Design review of a nanobody against NapD

The target was NapD, a small bacterial chaperone of periplasmic nitrate reductase. The site lay mainly across its beta strands, where aromatic and aliphatic side chains sat among charged and polar ones.

Target sequence: MNISSIVVKTRPEHLDAVKASLAGVDLCDLHFSDELGRIVVTVEGTDDADETAKLKIIQALPHVIGADFSYTYSGDEQE

Starting nanobody: QVQLQESGGGLVMTGGSLRLSCAVSGRTSSIFSVAWFRQAPGKEREFVSGMFVRIPLTYSADSVKDRFTISRDKTKNTVYLQMNSLKPEDTAVYYCAANRPHRHSYLKAVESYDYWGQGTQVTVSS

In silico complex, binder last:
Amino acid sequence: MNISSIVVKTRPEHLDAVKASLAGVDLCDLHFSDELGRIVVTVEGTDDADETAKLKIIQALPHVIGADFSYTYSGDEQE
Amino acid sequence: QVQLQESGGGLVMTGGSLRLSCAVSGRTSSIFSVAWFRQAPGKEREFVSGMFVRIPLTYSADSVKDRFTISRDKTKNTVYLQMNSLKPEDTAVYYCAANRPHRHSYLKAVESYDYWGQGTQVTVSS
Repeated sequence: MNISSIVVKTRPEHLDAVKASLAGVDLCDLHFSDELGRIVVTVEGTDDADETAKLKIIQALPHVIGADFSYTYSGDEQE
Repeated sequence: QVQLQESGGGLVMTGGSLRLSCAVSGRTSSIFSVAWFRQAPGKEREFVSGMFVRIPLTYSADSVKDRFTISRDKTKNTVYLQMNSLKPEDTAVYYCAANRPHRHSYLKAVESYDYWGQGTQVTVSS
């Protein structure tokens, strides 16, 4: 299992709606958001294809301006 | 496998500045965020300021966000807390903490941090 962080961007007026939509994404946890519409989530995936599919789901959510992977934490570096 | 060592505490006058350092060593590649907490006598440990290791974003308590700045020197694996315009109510032991990416973590909560330093005393006099 890999855990990857994703930075999600939205307009501030849509922040709460995007946070609610992210709560419905499987194996996706929200860790941070700010008043500027920046959101940090993590996704767990079985492989690169699974993580890419989750990124595409997030990119397609209403009001998401952008979403990009920032880092992948490999299983070797986790407990 | 992750060790945190704070330094830079001391006595400073009201209105003064101080920079705290947190040296991070060990298996640092798994660290998701690093944060500063503080504990005044008779109070619970409270969140001060934090940052992500791999994302250029920081987060701070409202009470300090205009006065304290968190930053990192990647080449030295050191996280800093620059404290300006210090007040007597900032007097506390300051702790550096780090975590791994966890399911369901809340980054301002003490419970979300896996590794802790021993603390450094900051005393702000009138």

All structures and binding outcomes here came from computation, and none was measured. Residues are numbered sequentially along each chain, without an antibody numbering scheme.

In the starting model, the binder's CDR1 loop lay against target His31, Val40, Thr42, Tyr73 and Glu77. CDR2 covered target Val7, Phe32, Arg38, Val40, Ser70 and Tyr71, while CDR3 reached target residues including Ile3, Asp29 and His31. This nanobody was the first working design.

With serine 29 changed to aspartate in CDR1, the target was predicted to find the binder an essentially unchanged partner. The serine had hydrogen-bonded to target Glu77, whereas the aspartate only grazed target Tyr71 and Tyr73. That bond apparently mattered little, and the change was not kept.

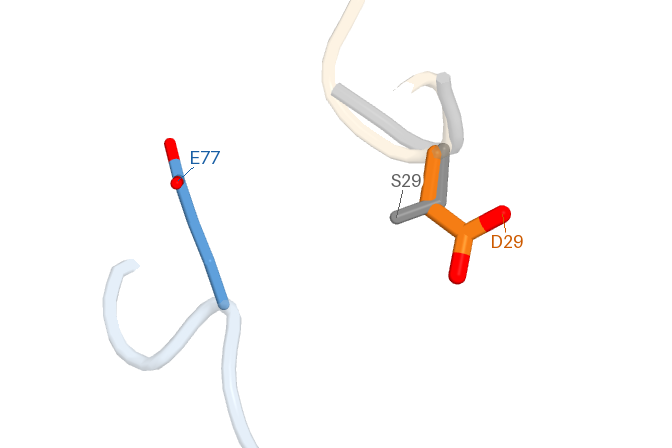
Serine 29 to aspartate beside target Glu77, with the old side chain gray, the new one orange and target residues blue. Only one of the repeated predictions is pictured each time, with dashes for its possible hydrogen bonds; only those that persist from model to model count as bonds in the text.

The variant with phenylalanine 32 to serine in CDR1 and tyrosine 59 to isoleucine in CDR2 was one to drop, with far worse predicted binding. Binder Phe32 had rested against target His31, Val40, Thr42 and Tyr73, and binder Tyr59 against target Phe32. The variant could not be placed reliably. Losing two rings probably removed much buried surface, though their shares could not be separated.

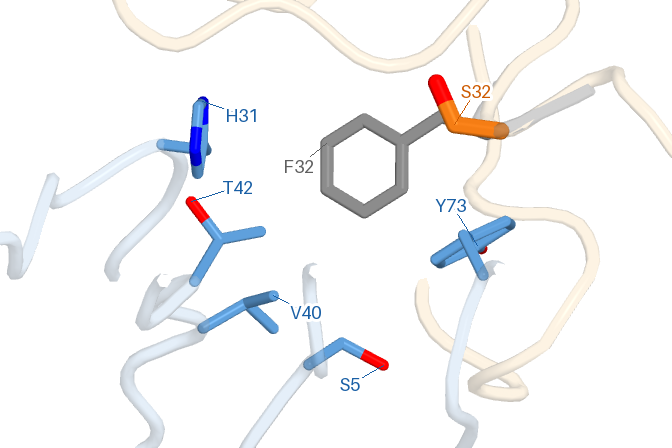
Phenylalanine 32 to serine, laid onto the earlier pose, with target Ser5, His31, Val40, Thr42 and Tyr73.

In predicted binding, the variant with serine 29 to isoleucine and leucine 57 to isoleucine fell far short of the working design. Binder Ser29 had bonded to target Glu77, and Leu57 in CDR2 had lain against target Phe32 and Arg38. No dependable complex emerged, and the old contacts did not explain so large a loss.

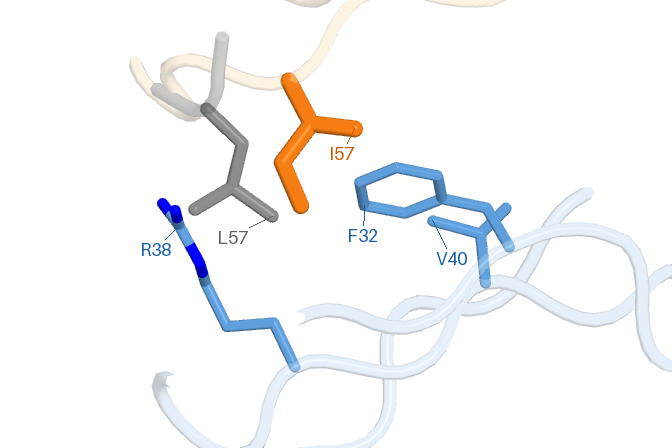
Leucine 57 to isoleucine with target Phe32, Arg38 and Val40.

Between the working design and the variant with serine 33 to aspartate and proline 101 to isoleucine, the better predicted binder was the working design. Position 33 in CDR1 made no consistent contact in either form. In CDR3, the isoleucine kept the proline's contacts with target Ile3 and Tyr73 and added Thr42, but binder Ile55 lost target Ser70. The proline may have shaped the loop, or the new charge may have been unfavorable.

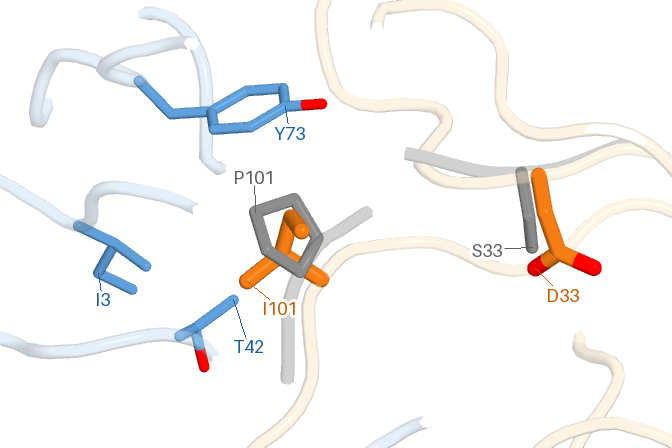
Proline 101 to isoleucine and serine 33 to aspartate, with target Ile3, Thr42 and Tyr73.

When serine 30 to lysine was introduced into CDR1, predicted binding held steady. The longer side chain kept the contact with target Glu77, reached Gln78 and hydrogen-bonded to the Ser74 backbone, while binder Arg100 lost target Glu79. The added contacts brought no net benefit, so the serine stayed.

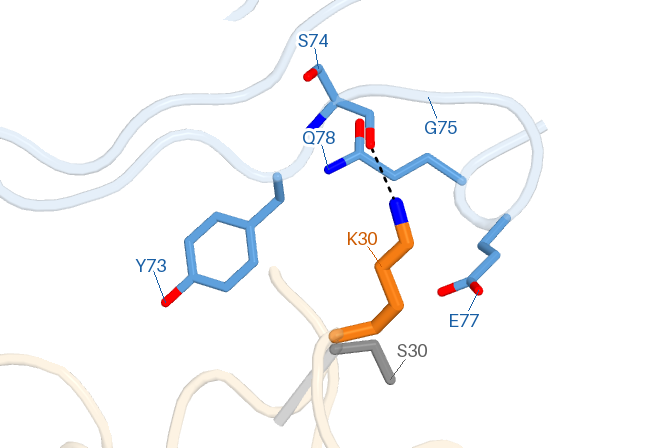
Serine 30 to lysine with target Tyr73, Ser74, Gly75, Glu77 and Gln78.

With phenylalanine 52 to valine and leucine 57 to isoleucine built into CDR2, the target was expected to find the binder a far looser partner. Binder Phe52 had covered target Phe32 and Val40, with binder Leu57 sharing the same target ring. The variant had no reliable placement. Valine may have been too short to fill the space, although neither change was isolated.

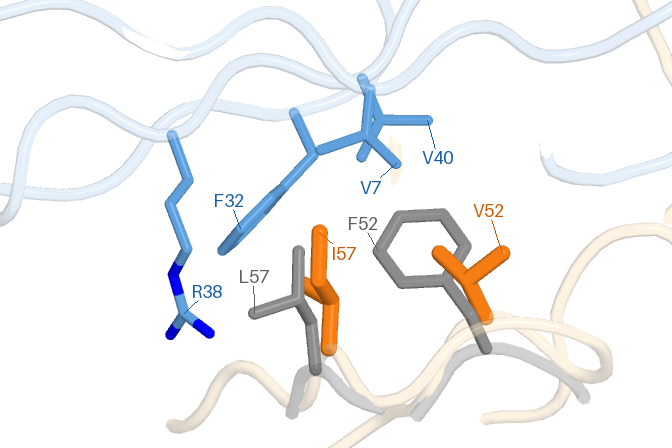
Leucine 57 to isoleucine and phenylalanine 52 to valine, with target Val7, Phe32, Arg38 and Val40.

The arginine 54 to histidine variant was a keeper, predicted to bind better, and became the working design. This CDR2 arginine had lain against target Tyr71 and hydrogen-bonded to it. Histidine gave up the bond but touched both target Tyr71 and Tyr73, and the backbone of binder Ile31 gained a hydrogen bond to the latter. A compact ring seemed to suit the two tyrosines, even though binder Arg100 lost its contact with target Glu79.

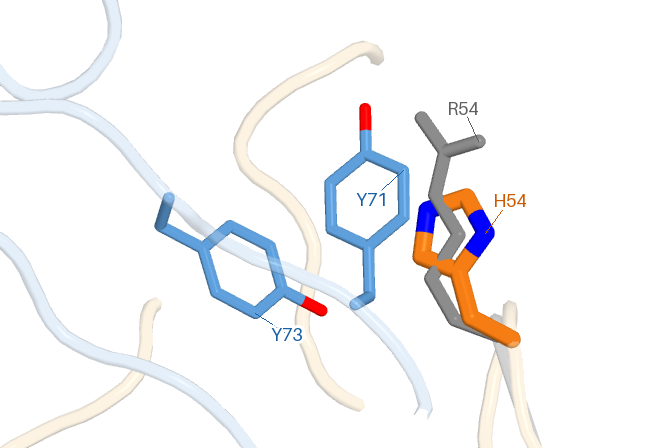
Arginine 54 to histidine with target Tyr71 and Tyr73.

Modelled binding of the variant with serine 29 to threonine and serine 105 to lysine paralleled the working design's, and neither change was kept. Binder position 29 made only glancing contact before and after. Ser105 in CDR3 had hydrogen-bonded to target His31 through backbone and side chain, whereas lysine merely brushed target Leu30 and His31. The contacts did not show why that loss was tolerated.

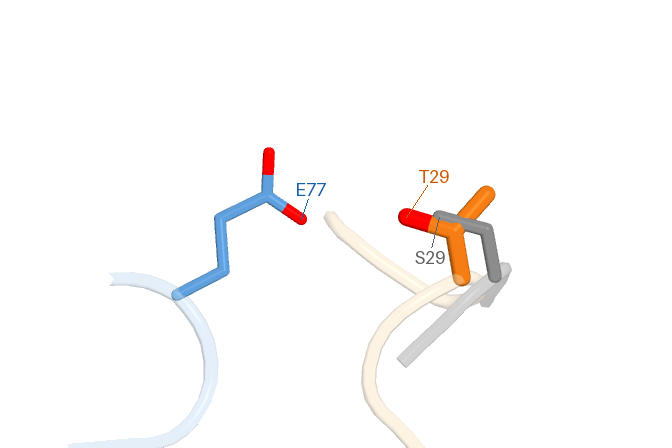
Serine 29 to threonine beside target Glu77.

Of the working design and the variant with serine 30 to glutamine and phenylalanine 32 to threonine, the working design was by far the better predicted binder. Binder Ser30 had only skimmed target Tyr73 and Glu77, while binder Phe32 had spread across the strands. No trustworthy arrangement was found for the variant. Loss of the ring was the likelier cause, since both variants lacking it fared badly, but each carried a second change.

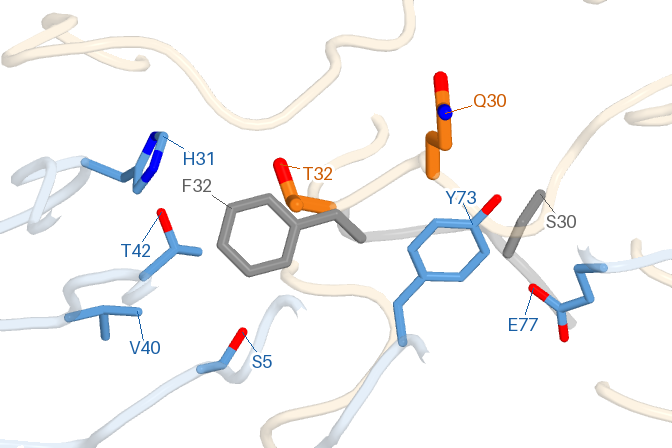
Phenylalanine 32 to threonine and serine 30 to glutamine, with target Ser5, His31, Val40, Thr42, Tyr73 and Glu77.

When phenylalanine 52 to serine and tyrosine 106 to arginine were introduced, predicted binding declined sharply. The serine still touched target Phe32 but no longer reached Val40, and the CDR3 arginine lost the tyrosine's light contact with target His31. The binder shifted, its Phe32 and His54 picking up target Ser5 while they and binder Ile31 all let go of target Tyr73. One or both of the replaced rings probably helped to seat it.

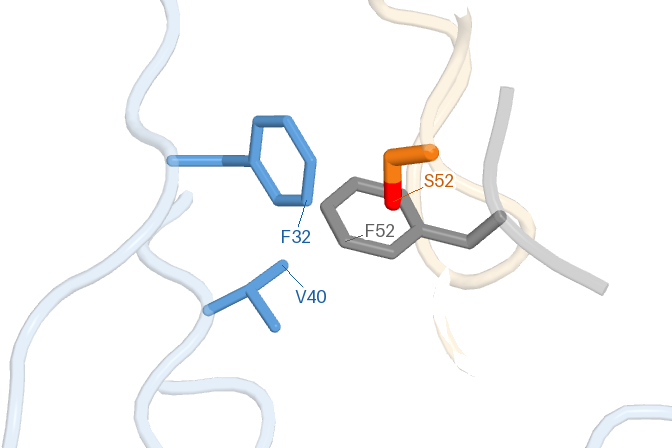
Phenylalanine 52 to serine with target Phe32 and Val40.

Given arginine 27 to alanine and phenylalanine 52 to asparagine, the binder was predicted to be a much looser partner for the target. Arg27 in CDR1 had hydrogen-bonded to the backbone of target Glu77, and the variant yielded no dependable complex. A small polar residue plausibly suited target Phe32 and Val40 poorly, in line with the other losses of binder Phe52, though the missing arginine could have contributed.

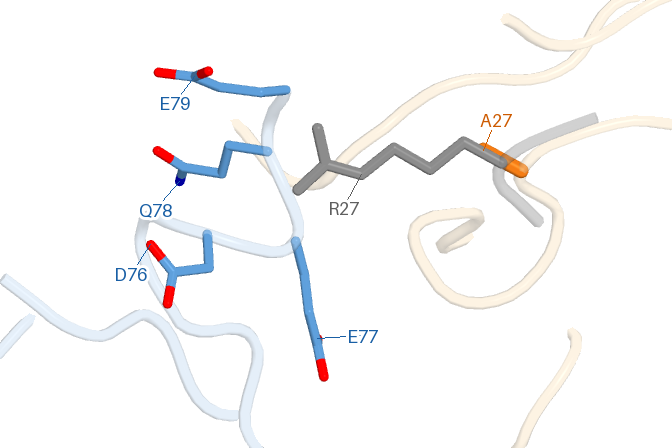
Arginine 27 to alanine with target Asp76, Glu77, Gln78 and Glu79.

The arginine 103 to lysine variant brought neither gain nor loss in predicted binding and was set aside. Both CDR3 side chains rested against target Asp29, but the salt bridge moved from there to target Glu44. Either positive residue seemed able to find an acidic partner.

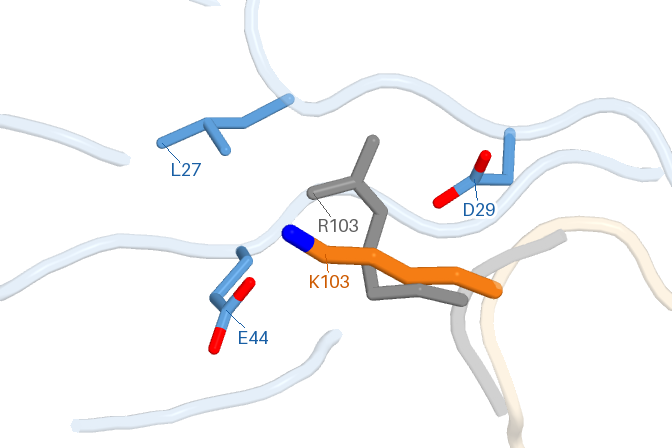
Arginine 103 to lysine with target Leu27, Asp29 and Glu44.

The variant with isoleucine 31 to leucine and leucine 57 to isoleucine outperformed the working design in computed binding, and both changes were carried forward. Position 31 in CDR1 kept its backbone hydrogen bond to target Tyr73, and binder position 57 stayed against target Phe32 and Arg38. Binder Phe32 lost target Tyr73, so the contacts did not explain the gain. The result did suggest that Ile57 alone had not caused the earlier large losses.

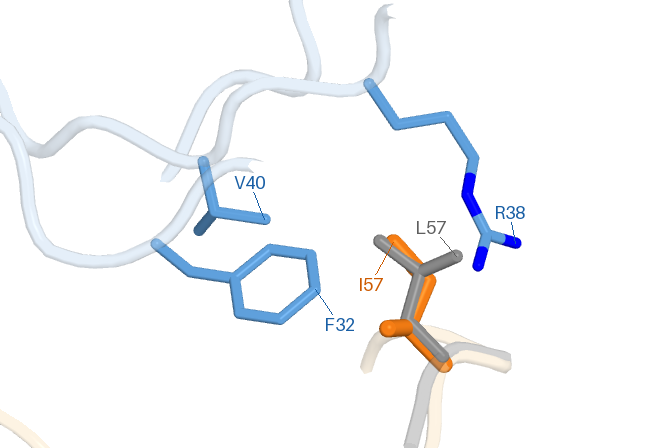
Leucine 57 to isoleucine beside target Phe32, Arg38 and Val40.

Between the working design and the variant with histidine 104 to glycine and lysine 108 to threonine, the better predicted binder was the variant, which took its place. Within CDR3, glycine kept the backbone hydrogen bond to target Asp29, and position 108 had no consistent contact either way. Binder Phe32 regained target Tyr73, binder Thr58 formed a backbone hydrogen bond to target Arg38, and binder Tyr59 reached target Asp34. Binder Arg100 and Leu107 lost their packing against target Gln78 and His31, respectively. The pair may have let the loops settle differently, but neither change could be credited alone.

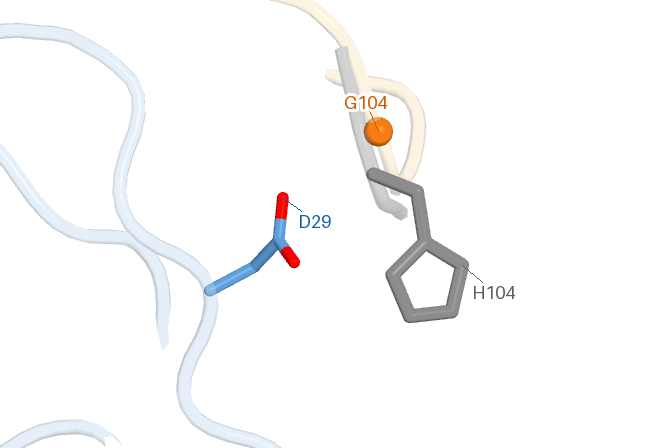
Histidine 104 to glycine beside target Asp29.

When serine 29 to tryptophan and tyrosine 59 to serine were introduced, predicted binding stayed level, and the working design stood. Despite its bulk, tryptophan only grazed target Tyr71 and Tyr73, as serine had. Binder Ser59 kept target Phe32 but lost Asp34, and the bond from binder Thr58 to target Arg38 disappeared. Those two contacts appeared dispensable in this setting.

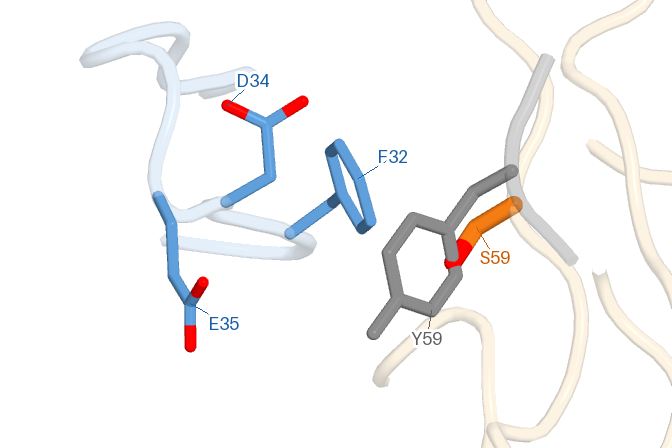
Tyrosine 59 to serine with target Phe32, Asp34 and Glu35.

With histidine 54 to glycine and isoleucine 57 to methionine, the target was expected to find the binder a looser partner. Methionine kept the contacts with target Phe32 and Arg38, but glycine only brushed target Ser70 and Tyr71. Binder Leu31 lost its backbone bond to target Tyr73, while binder Val53 took up contacts with both target tyrosines. That rearrangement may have been a poor substitute for the histidine ring, though a cost from methionine could not be excluded.

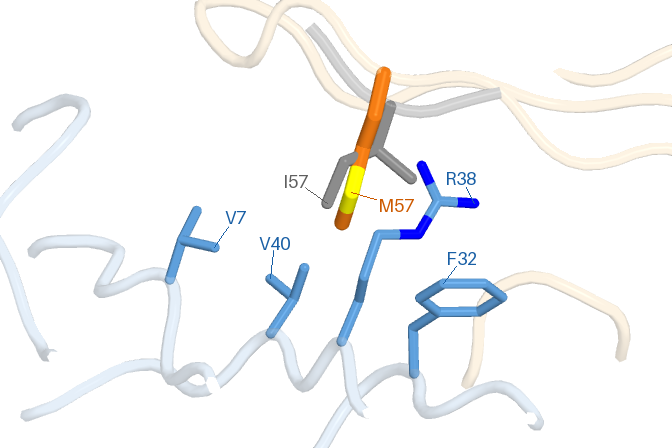
Isoleucine 57 to methionine with target Val7, Phe32, Arg38 and Val40.

The best design overall carried isoleucine 31 to leucine, arginine 54 to histidine, leucine 57 to isoleucine, histidine 104 to glycine and lysine 108 to threonine. Its interface was modelled with confidence, and it was predicted to bind far better than the starting nanobody.

Final sequence: QVQLQESGGGLVMTGGSLRLSCAVSGRTSSLFSVAWFRQAPGKEREFVSGMFVHIPITYSADSVKDRFTISRDKTKNTVYLQMNSLKPEDTAVYYCAANRPHRGSYLTAVESYDYWGQGTQVTVSS

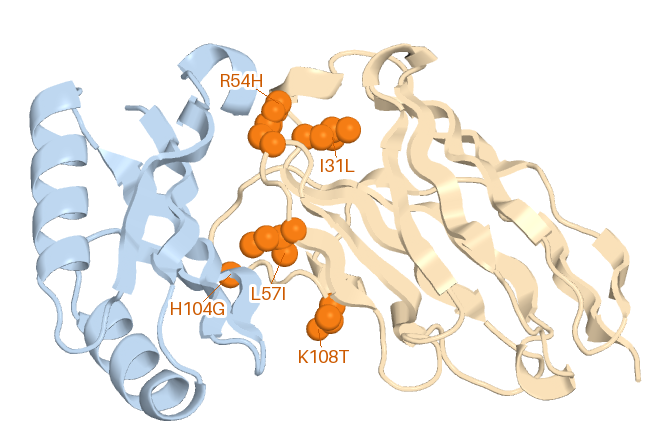
The whole final complex, with the target pale blue, the binder pale orange and side chains that differ from the start as orange spheres.

The predictions favored an interface carried by aromatic residues: binder Phe32 against target His31, Thr42 and Tyr73, and binder Phe52 against target Phe32 and Val40. They also favored histidine at binder position 54 beside target Tyr71 and Tyr73, the only gain traced to a single change. Aliphatic side chains at binder positions 55 and 57 completed this patch, although 55 was never varied. In CDR3, the favored design held proline at 101, a positive residue at 103 near target Asp29, and backbone hydrogen bonds to target Asp29 and His31. Binder Leu31 with Ile57, and Gly104 with Thr108, were supported only as pairs.

The predictions went most strongly against variants with small or polar residues at binder positions 32 or 52, and against isoleucines at 29 and 57 together. They also disfavored Gly54 with Met57, and Asp33 with Ile101. Binder positions 29, 30, 59 and 105 accepted some changes, but none of those improved predicted binding.